# Reading a Helical Interface, One Side Chain at a Time

A lone tyrosine sits among leucines, valines and glutamines on a largely helical surface of the PHA granule-associated protein from Plesiomonas shigelloides. That surface is our target site, and a 75-residue minibinder lies along it with two helices. Nothing here comes from an assay: every structure and every effect on binding is a model's prediction.

Target sequence: MSTEIFKTFADQAQNFYAPVYKYNRLLTENLEQLSKVQLSAAKAYSELGLEQIKAVGDIKDPQSLVAFGNKQLELVNKISKQLLDDTQKLSSMNEQFKKELETLTKDQLSHLQVNAN

Starting binder: SWARELLPEFLRIVDDTKADNLALYEEATSDPDIPDGVRFAKLQQYQDAEAQLDGPAEAFTAAVERFERIEEARQ

Folding the sequences together gives this model.
Amino acid sequence: MSTEIFKTFADQAQNFYAPVYKYNRLLTENLEQLSKVQLSAAKAYSELGLEQIKAVGDIKDPQSLVAFGNKQLELVNKISKQLLDDTQKLSSMNEQFKKELETLTKDQLSHLQVNAN
Amino acid sequence: SWARELLPEFLRIVDDTKADNLALYEEATSDPDIPDGVRFAKLQQYQDAEAQLDGPAEAFTAAVERFERIEEARQ
Repeated sequence: MSTEIFKTFADQAQNFYAPVYKYNRLLTENLEQLSKVQLSAAKAYSELGLEQIKAVGDIKDPQSLVAFGNKQLELVNKISKQLLDDTQKLSSMNEQFKKELETLTKDQLSHLQVNAN
Repeated sequence: SWARELLPEFLRIVDDTKADNLALYEEATSDPDIPDGVRFAKLQQYQDAEAQLDGPAEAFTAAVERFERIEEARQ
């Protein structure tokens, strides 16, 4: 009698607390992915800046100045495109995370319904 | 000089790009329900892009100044 009551509580606790560990692991992995995207972008842009400083030394006539200006405009466009792409990537990762949480929540509720029957 | 007149046009393009990036950031974070971590990551991306756009602005300014020094030396 009391042993069966304790088993029921233990099963309910395990069903509740096990998903908590899965939620925490999912949150940690999502944050790691976000951090990796940010770090990779920062590194790439630092390397491009040094290359541009070296190119200024080649300016000697109107044609080389215009060519350098066009390269700088191209870099401006790449920076904006990278921001757009990275911002959209963060939004997509967040939406995928939400879907994974919904699936985990549905699995938990389904598991509880089976046990109650 | 011609080169000196080109510099303001270039800097205006950079400023317009900064304004476009600000608008993108504001739209991308307009949903009050986004998680704080995602909001913070988007802020960092915007701040990094803002700082990086100073690179082309400074590089082209330096290029114009170098070109003007070369032109003065030729007279």

A script chooses the substitutions, all of them in the binder. Each candidate is built from, and compared with, the best design so far, called the parent sequence.

## 1. Q44S and D48N

Problem: In the binder's second helix, Q44 grazes target Q38, and D48 has no steady partner. Do Q44S and D48N disrupt association with the target?

Solution: No, predicted association is essentially unaffected, and the parent sequence stays. S44 and N48 only brush target Q38, so these short polar side chains probably have little to contribute.

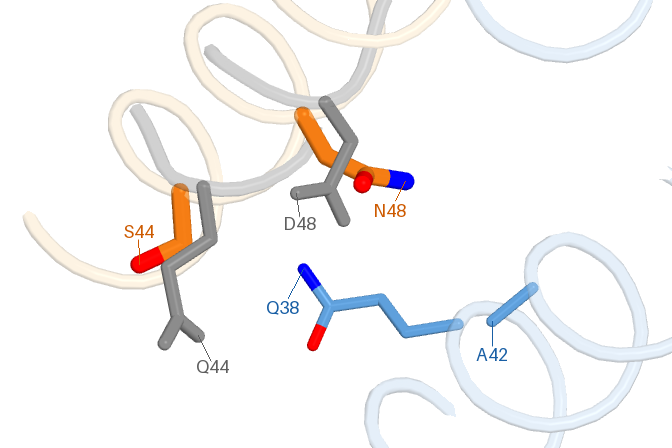
Q44S and D48N near target Q38 and A42, with old side chains in gray, new ones in orange and target residues in blue. Throughout, dashed lines are the polar contacts of just the one model drawn; the discussion ignores those that don't recur across predictions.

## 2. V38T

Problem: Binder V38, early in the second helix, rests against target N94. Is V38T a gain, a loss or neutral for binding?

Solution: Neutral, by prediction, and it is not kept. Threonine lightly touches target L34, L90 and N94. It has nearly the shape of valine, which may be all this spot requires.

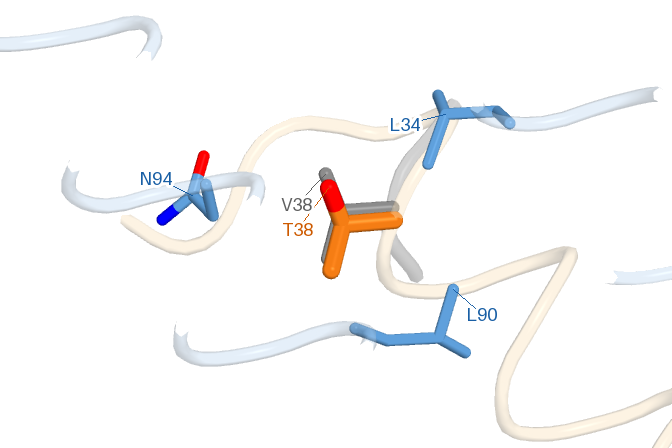
V38T with target L34, L90 and N94.

## 3. L24M

Problem: On the binder's first helix, L24 lies against target L83 and L84. Does L24M help or hurt?

Solution: Neither, in the model, so leucine remains. Methionine keeps both partners and also reaches target T87. Either nonpolar side chain seems to cover this leucine patch adequately.

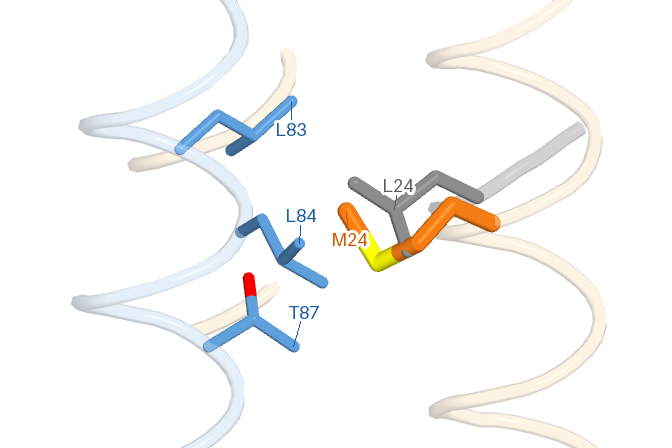
L24M with target L83, L84 and T87.

## 4. D33G and Q52A

Problem: Binder D33 sits in the connecting loop with no steady target contact, while binder Q52 leans on target Y45 and I79. Do D33G and Q52A disrupt association?

Solution: No, association is predicted to improve, and this candidate becomes the parent sequence. G33 has no steady partner either, and A52 keeps both of glutamine's. Binder D48 and A49 now settle against target Y45, and binder A41 against target Q38, although binder R66 loses its hold on target V56 and G57.

A smaller side chain may let the helix nestle closer to the tyrosine. Glycine could also relax the loop, so neither substitution can take sole credit.

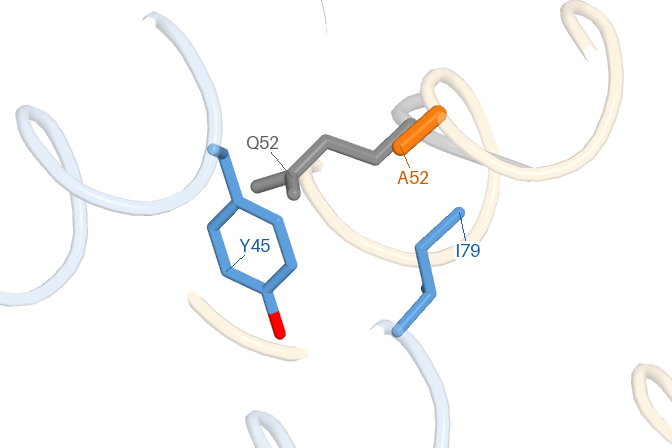
Q52A with target Y45 and I79.

## 5. A41I and A59D

Problem: In the second helix, binder A41 touches target L34, Q38 and L90, and its backbone hydrogen-bonds to Q38. Binder A59 meets target F68. Are A41I and A59D together a gain, a loss or neutral?

Solution: The prediction is neutral, and neither is kept. I41 retains the packing without the backbone bond, and D59 adds a hydrogen bond to target Q52. Elsewhere, hydrogen bonds from binder N21 to target S80 and binder Q45 to target Q38 disappear. Gains and losses may cancel.

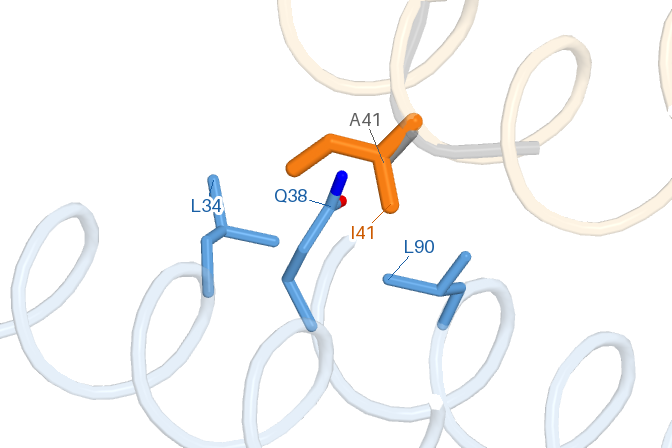
A41I with target L34, Q38 and L90.

## 6. V38I

Problem: Binder V38 still sits against target N94. Does V38I help or hurt?

Solution: Neither, as modelled, so valine stays. Isoleucine meets the same asparagine. With threonine also tolerated, this position appears indifferent to small changes among branched side chains.

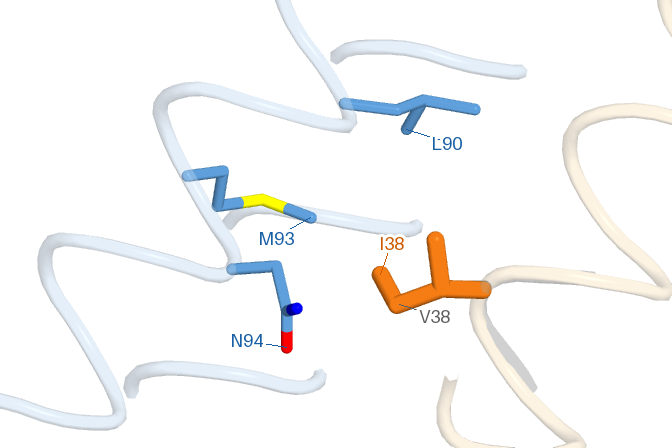
V38I with target L90, M93 and N94.

## 7. L53Y and A63M

Problem: Along the second helix, binder L53 contacts target V76 and I79, and binder A63 contacts target I59 and F68. Do L53Y and A63M disrupt association?

Solution: Yes, predicted association is severely disrupted, and the candidate is dropped. The model cannot place it on the target with confidence, so there are no new contacts to interpret. Enlarging both residues plausibly crowds the interface, but their shares of the damage are unclear.

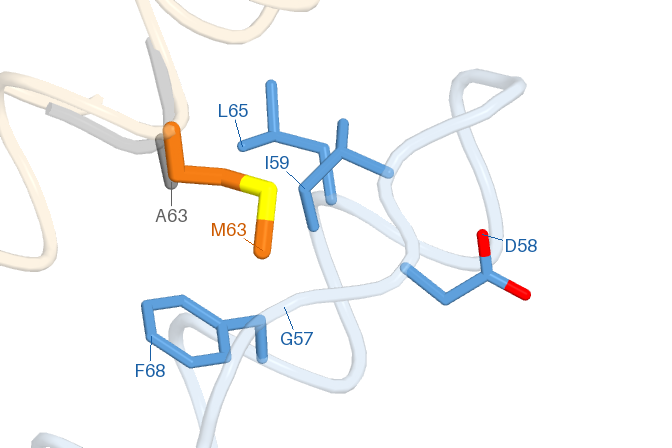
A63M, laid onto the parent's pose, with target G57, D58, I59, L65 and F68.

## 8. D48K

Problem: Binder D48 now lies against target Y45. Is D48K a gain, a loss or neutral?

Solution: A predicted gain, giving a new parent sequence. K48 also lies against the tyrosine, and binder Q45 picks up target A41, while a few contacts elsewhere fall away. Lysine's long hydrocarbon stem probably suits an aromatic ring better than a short carboxylate does. That fits the lack of improvement with the equally short asparagine, though it came with a second substitution.

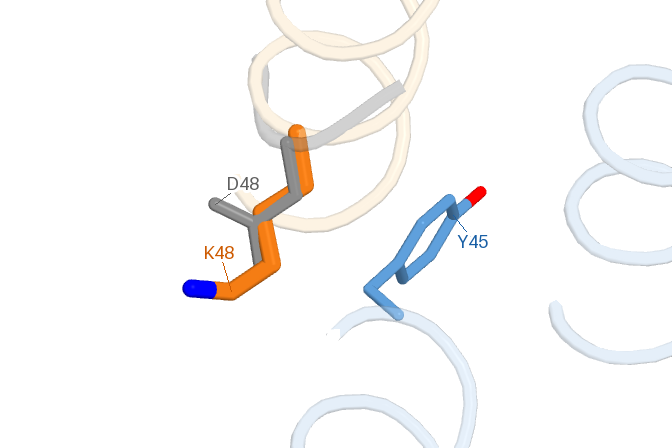
D48K with target Y45.

## 9. Q45M

Problem: Binder Q45, in the second helix, hydrogen-bonds to target Q38 and nestles among target A41, D86 and L90. Does Q45M help or hurt?

Solution: It hurts predicted binding badly and is discarded. Methionine touches target V37, A41, D86 and L90 but loses Q38. It has about the reach of glutamine without the amide, which suggests this partly polar pocket needs hydrogen bonding as well as filling.

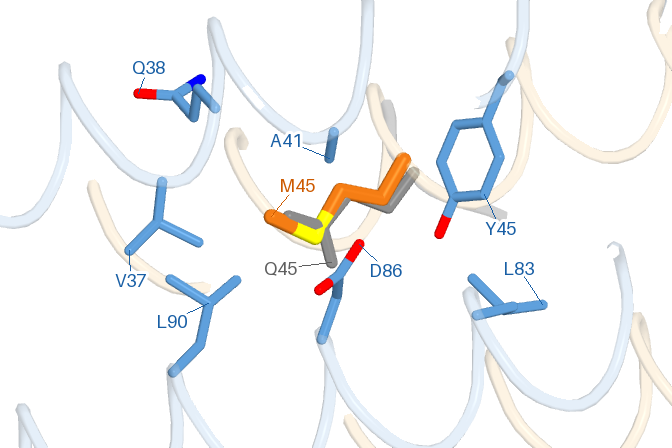
Q45M with target V37, Q38, A41, Y45, L83, D86 and L90.

## 10. V14I

Problem: Binder V14, in the first helix, just skims target V76. Does V14I disrupt association?

Solution: No, computed association is about the same, and the parent sequence stands. Isoleucine makes firmer contact with target V76, but the position may be too peripheral for that to count.

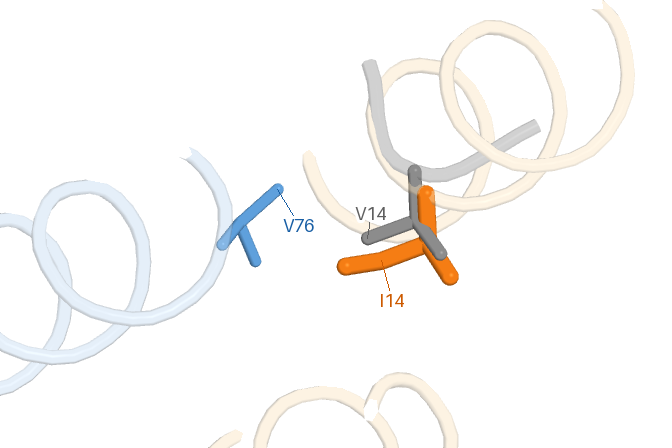
V14I with target V76.

## 11. Q45R

Problem: Binder Q45 bonds to target Q38 and also lies next to the acidic target D86. Is Q45R a gain, a loss or neutral?

Solution: A predicted loss, so glutamine stays. Arginine forms a salt bridge with target D86, but gives up the hydrogen bond to Q38 and the contact with L90. Binder A41 also slips off target Q38, and binder A49 off target Y45. The longer side chain may buy its charge pair at the cost of a snug fit.

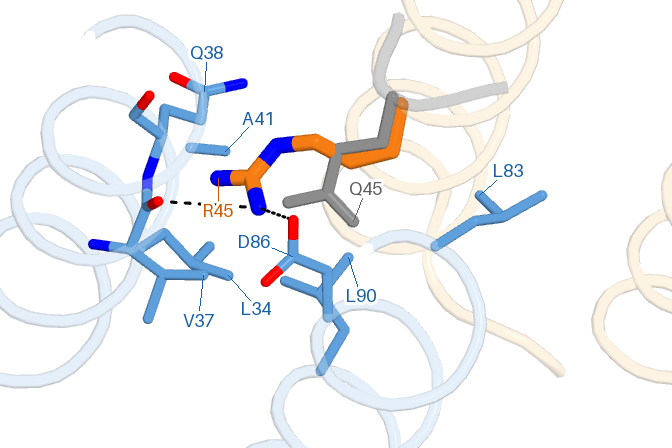
Q45R with target L34, V37, Q38, A41, L83, D86 and L90.

## 12. Q45N and A49L

Problem: Binder Q45 spans target Q38, A41, D86 and L90. One turn along, binder A49 meets target Y45 and L83. Do Q45N and A49L help or hurt?

Solution: They hurt heavily in the model, and both are dropped. N45 only grazes the pocket, while L49 touches target I79 and L83 and leaves the tyrosine. Asparagine may be too short and leucine too bulky, but the pairing hides which matters more.

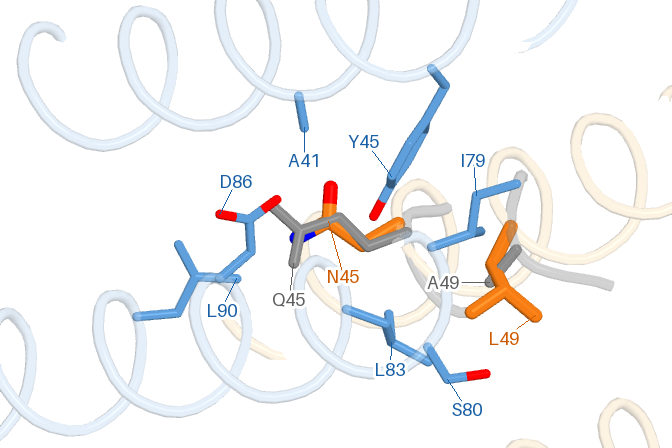
Q45N and A49L with target A41, Y45, I79, S80, L83, D86 and L90.

## 13. A52R

Problem: Binder A52 sits against target Y45 and I79. Does A52R disrupt association?

Solution: Yes, association is predicted to weaken, and alanine is retained. Arginine keeps both partners and hydrogen-bonds to target Q82, but binder A41 and Q45 lose contact with target Q38. A long side chain here may prop the helix away, consistent with the earlier improvement when alanine replaced glutamine alongside D33G.

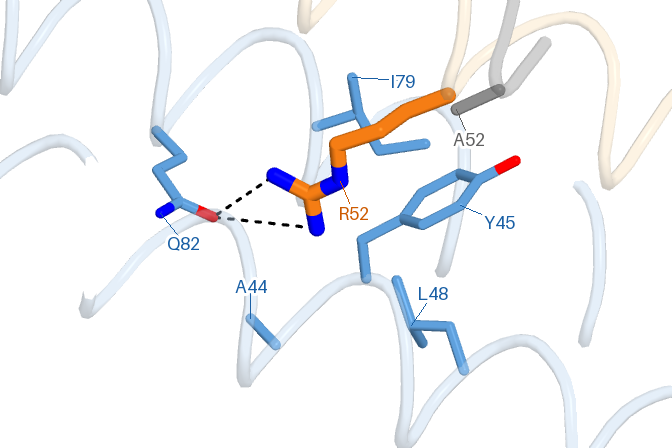
A52R with target A44, Y45, L48, I79 and Q82.

## 14. K48M

Problem: Binder K48 rests on target Y45. Is K48M a gain, a loss or neutral?

Solution: The model calls it a gain, and this candidate becomes the parent sequence. Methionine covers target A41 and A42 as well as Y45. The progression from aspartate through lysine to methionine suggests that this patch of two methyl groups and a ring prefers a long nonpolar partner, with no need for a positive charge.

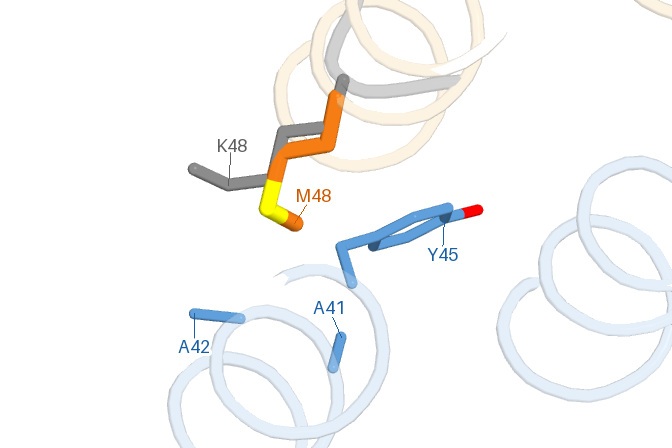
K48M with target A41, A42 and Y45.

## 15. R74W

Problem: Near the binder's C-terminus, R74 hydrogen-bonds to the backbone of target K60, in a loop. Does R74W help or hurt?

Solution: Neither, by prediction, and arginine stays. Tryptophan finds no steady partner, so the lost bond at the edge of the site is probably worth little.

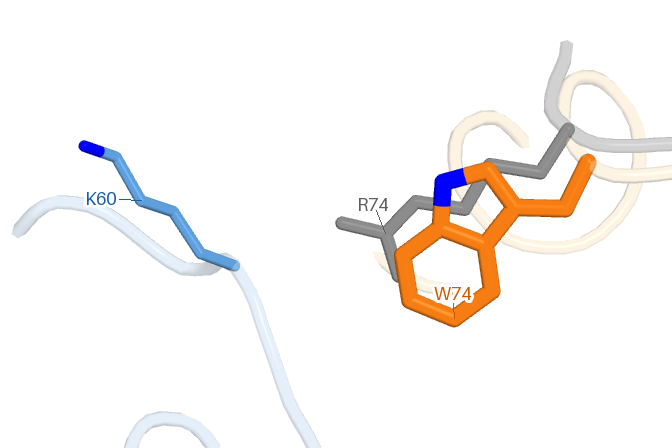
R74W with target K60.

## 16. L53Y

Problem: Binder L53 lies on target V76 and I79. Does L53Y on its own disrupt association?

Solution: Yes, modelled association is disrupted, and leucine remains. Tyrosine keeps both contacts and adds a hydrogen bond to the backbone of target S80, so the contacts do not explain the loss. A rigid ring may fit this aliphatic patch less comfortably. The drop is smaller than with A63M included, hinting that methionine adds harm, although the parent sequences differ.

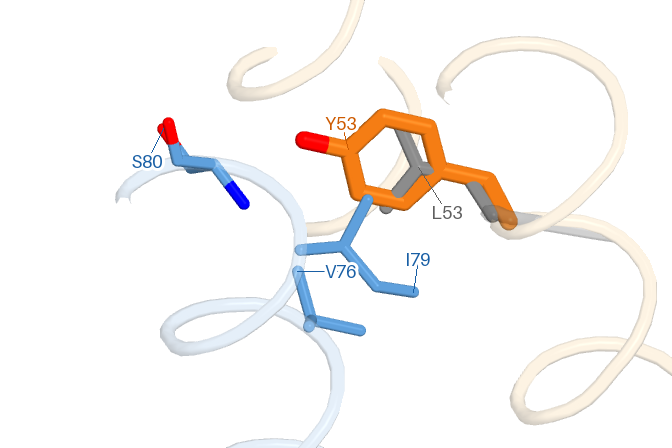
L53Y with target V76, I79 and S80.

## 17. A41V and V64F

Problem: Binder A41 touches target L34, Q38 and L90, with a backbone bond to Q38. Farther along the helix, binder V64 brushes target L65. Are A41V and V64F a gain, a loss or neutral?

Solution: Neutral in the prediction, and neither is carried forward. F64 settles on target L65, while V41 keeps Q38 and L90 but loses L34 and the backbone bond. As with isoleucine, extra bulk at binder position 41 seems tolerated without evident benefit.

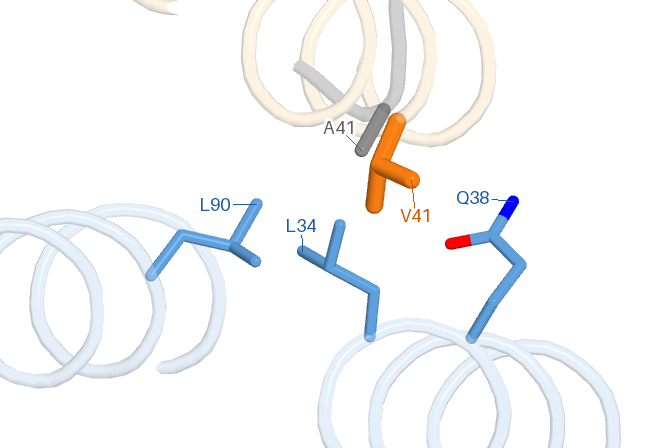
A41V with target L34, Q38 and L90.

## 18. V14F and K42S

Problem: Binder V14 skims target V76. In the second helix, binder K42 lies along target L90 and hydrogen-bonds to target S91. Do V14F and K42S help or hurt?

Solution: They hurt predicted binding sharply, and the parent sequence stands. F14 has no steady target contact, and S42 hardly reaches L90 and loses S91. Binder P35 and V38 leave target N94, though binder D31 gains a salt bridge with target K98. Losing lysine's reach may unseat this end, but phenylalanine could also disturb the binder's own packing.

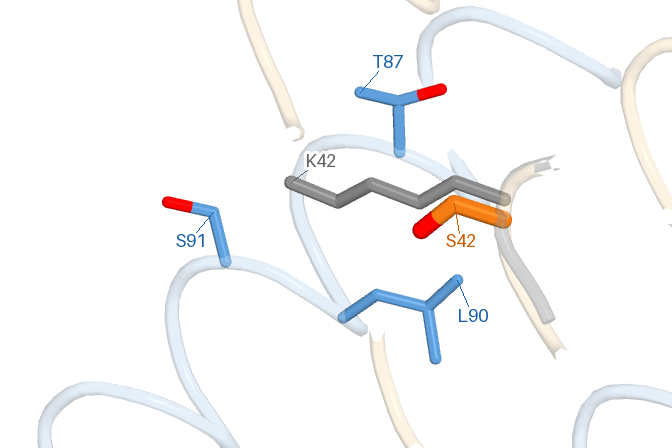
K42S with target T87, L90 and S91.

## What this target wants

The best design is candidate 14, carrying D33G, D48M and Q52A. It is predicted to bind far better than the start, with a confidently modelled interface.

Final binder: SWARELLPEFLRIVDDTKADNLALYEEATSDPGIPDGVRFAKLQQYQMAEAALDGPAEAFTAAVERFERIEEARQ

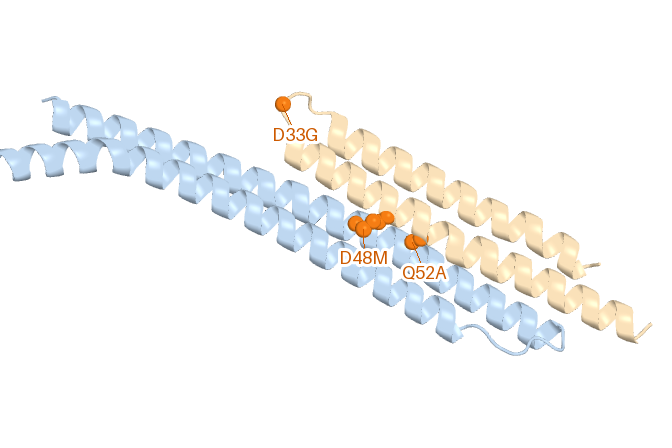
The final complex, with the target in pale blue, the binder in pale orange and side chains that differ from the start as orange spheres.

Around target Y45, the predictions favor a long nonpolar side chain at binder position 48 and a small one at 52, with methionine and alanine the best of those tried. Binder A49 also touches the ring, though its replacement is never tested alone.

At binder position 45 they favor glutamine, whose length and neutral amide suit the pocket between target Q38, D86 and L90. At 53 they favor leucine over tyrosine against target V76 and I79. Binder K42 and A63 look worth keeping, on the weaker evidence of paired substitutions.

The rest of the modelled interface is mostly nonpolar. Binder W2, F60 and F67 gather around target L65, binder F10 and I13 meet target L73, and binder L24 covers target L83 and L84. Of these only L24 is varied, and it tolerates methionine. Binder positions 38, 41 and 74 also accept the changes tried.

The predictions argue against replacing binder Q45 and against long or bulky polar side chains at 52 and 53. At all three positions, a substitution can add a salt bridge or hydrogen bond and still weaken computed binding.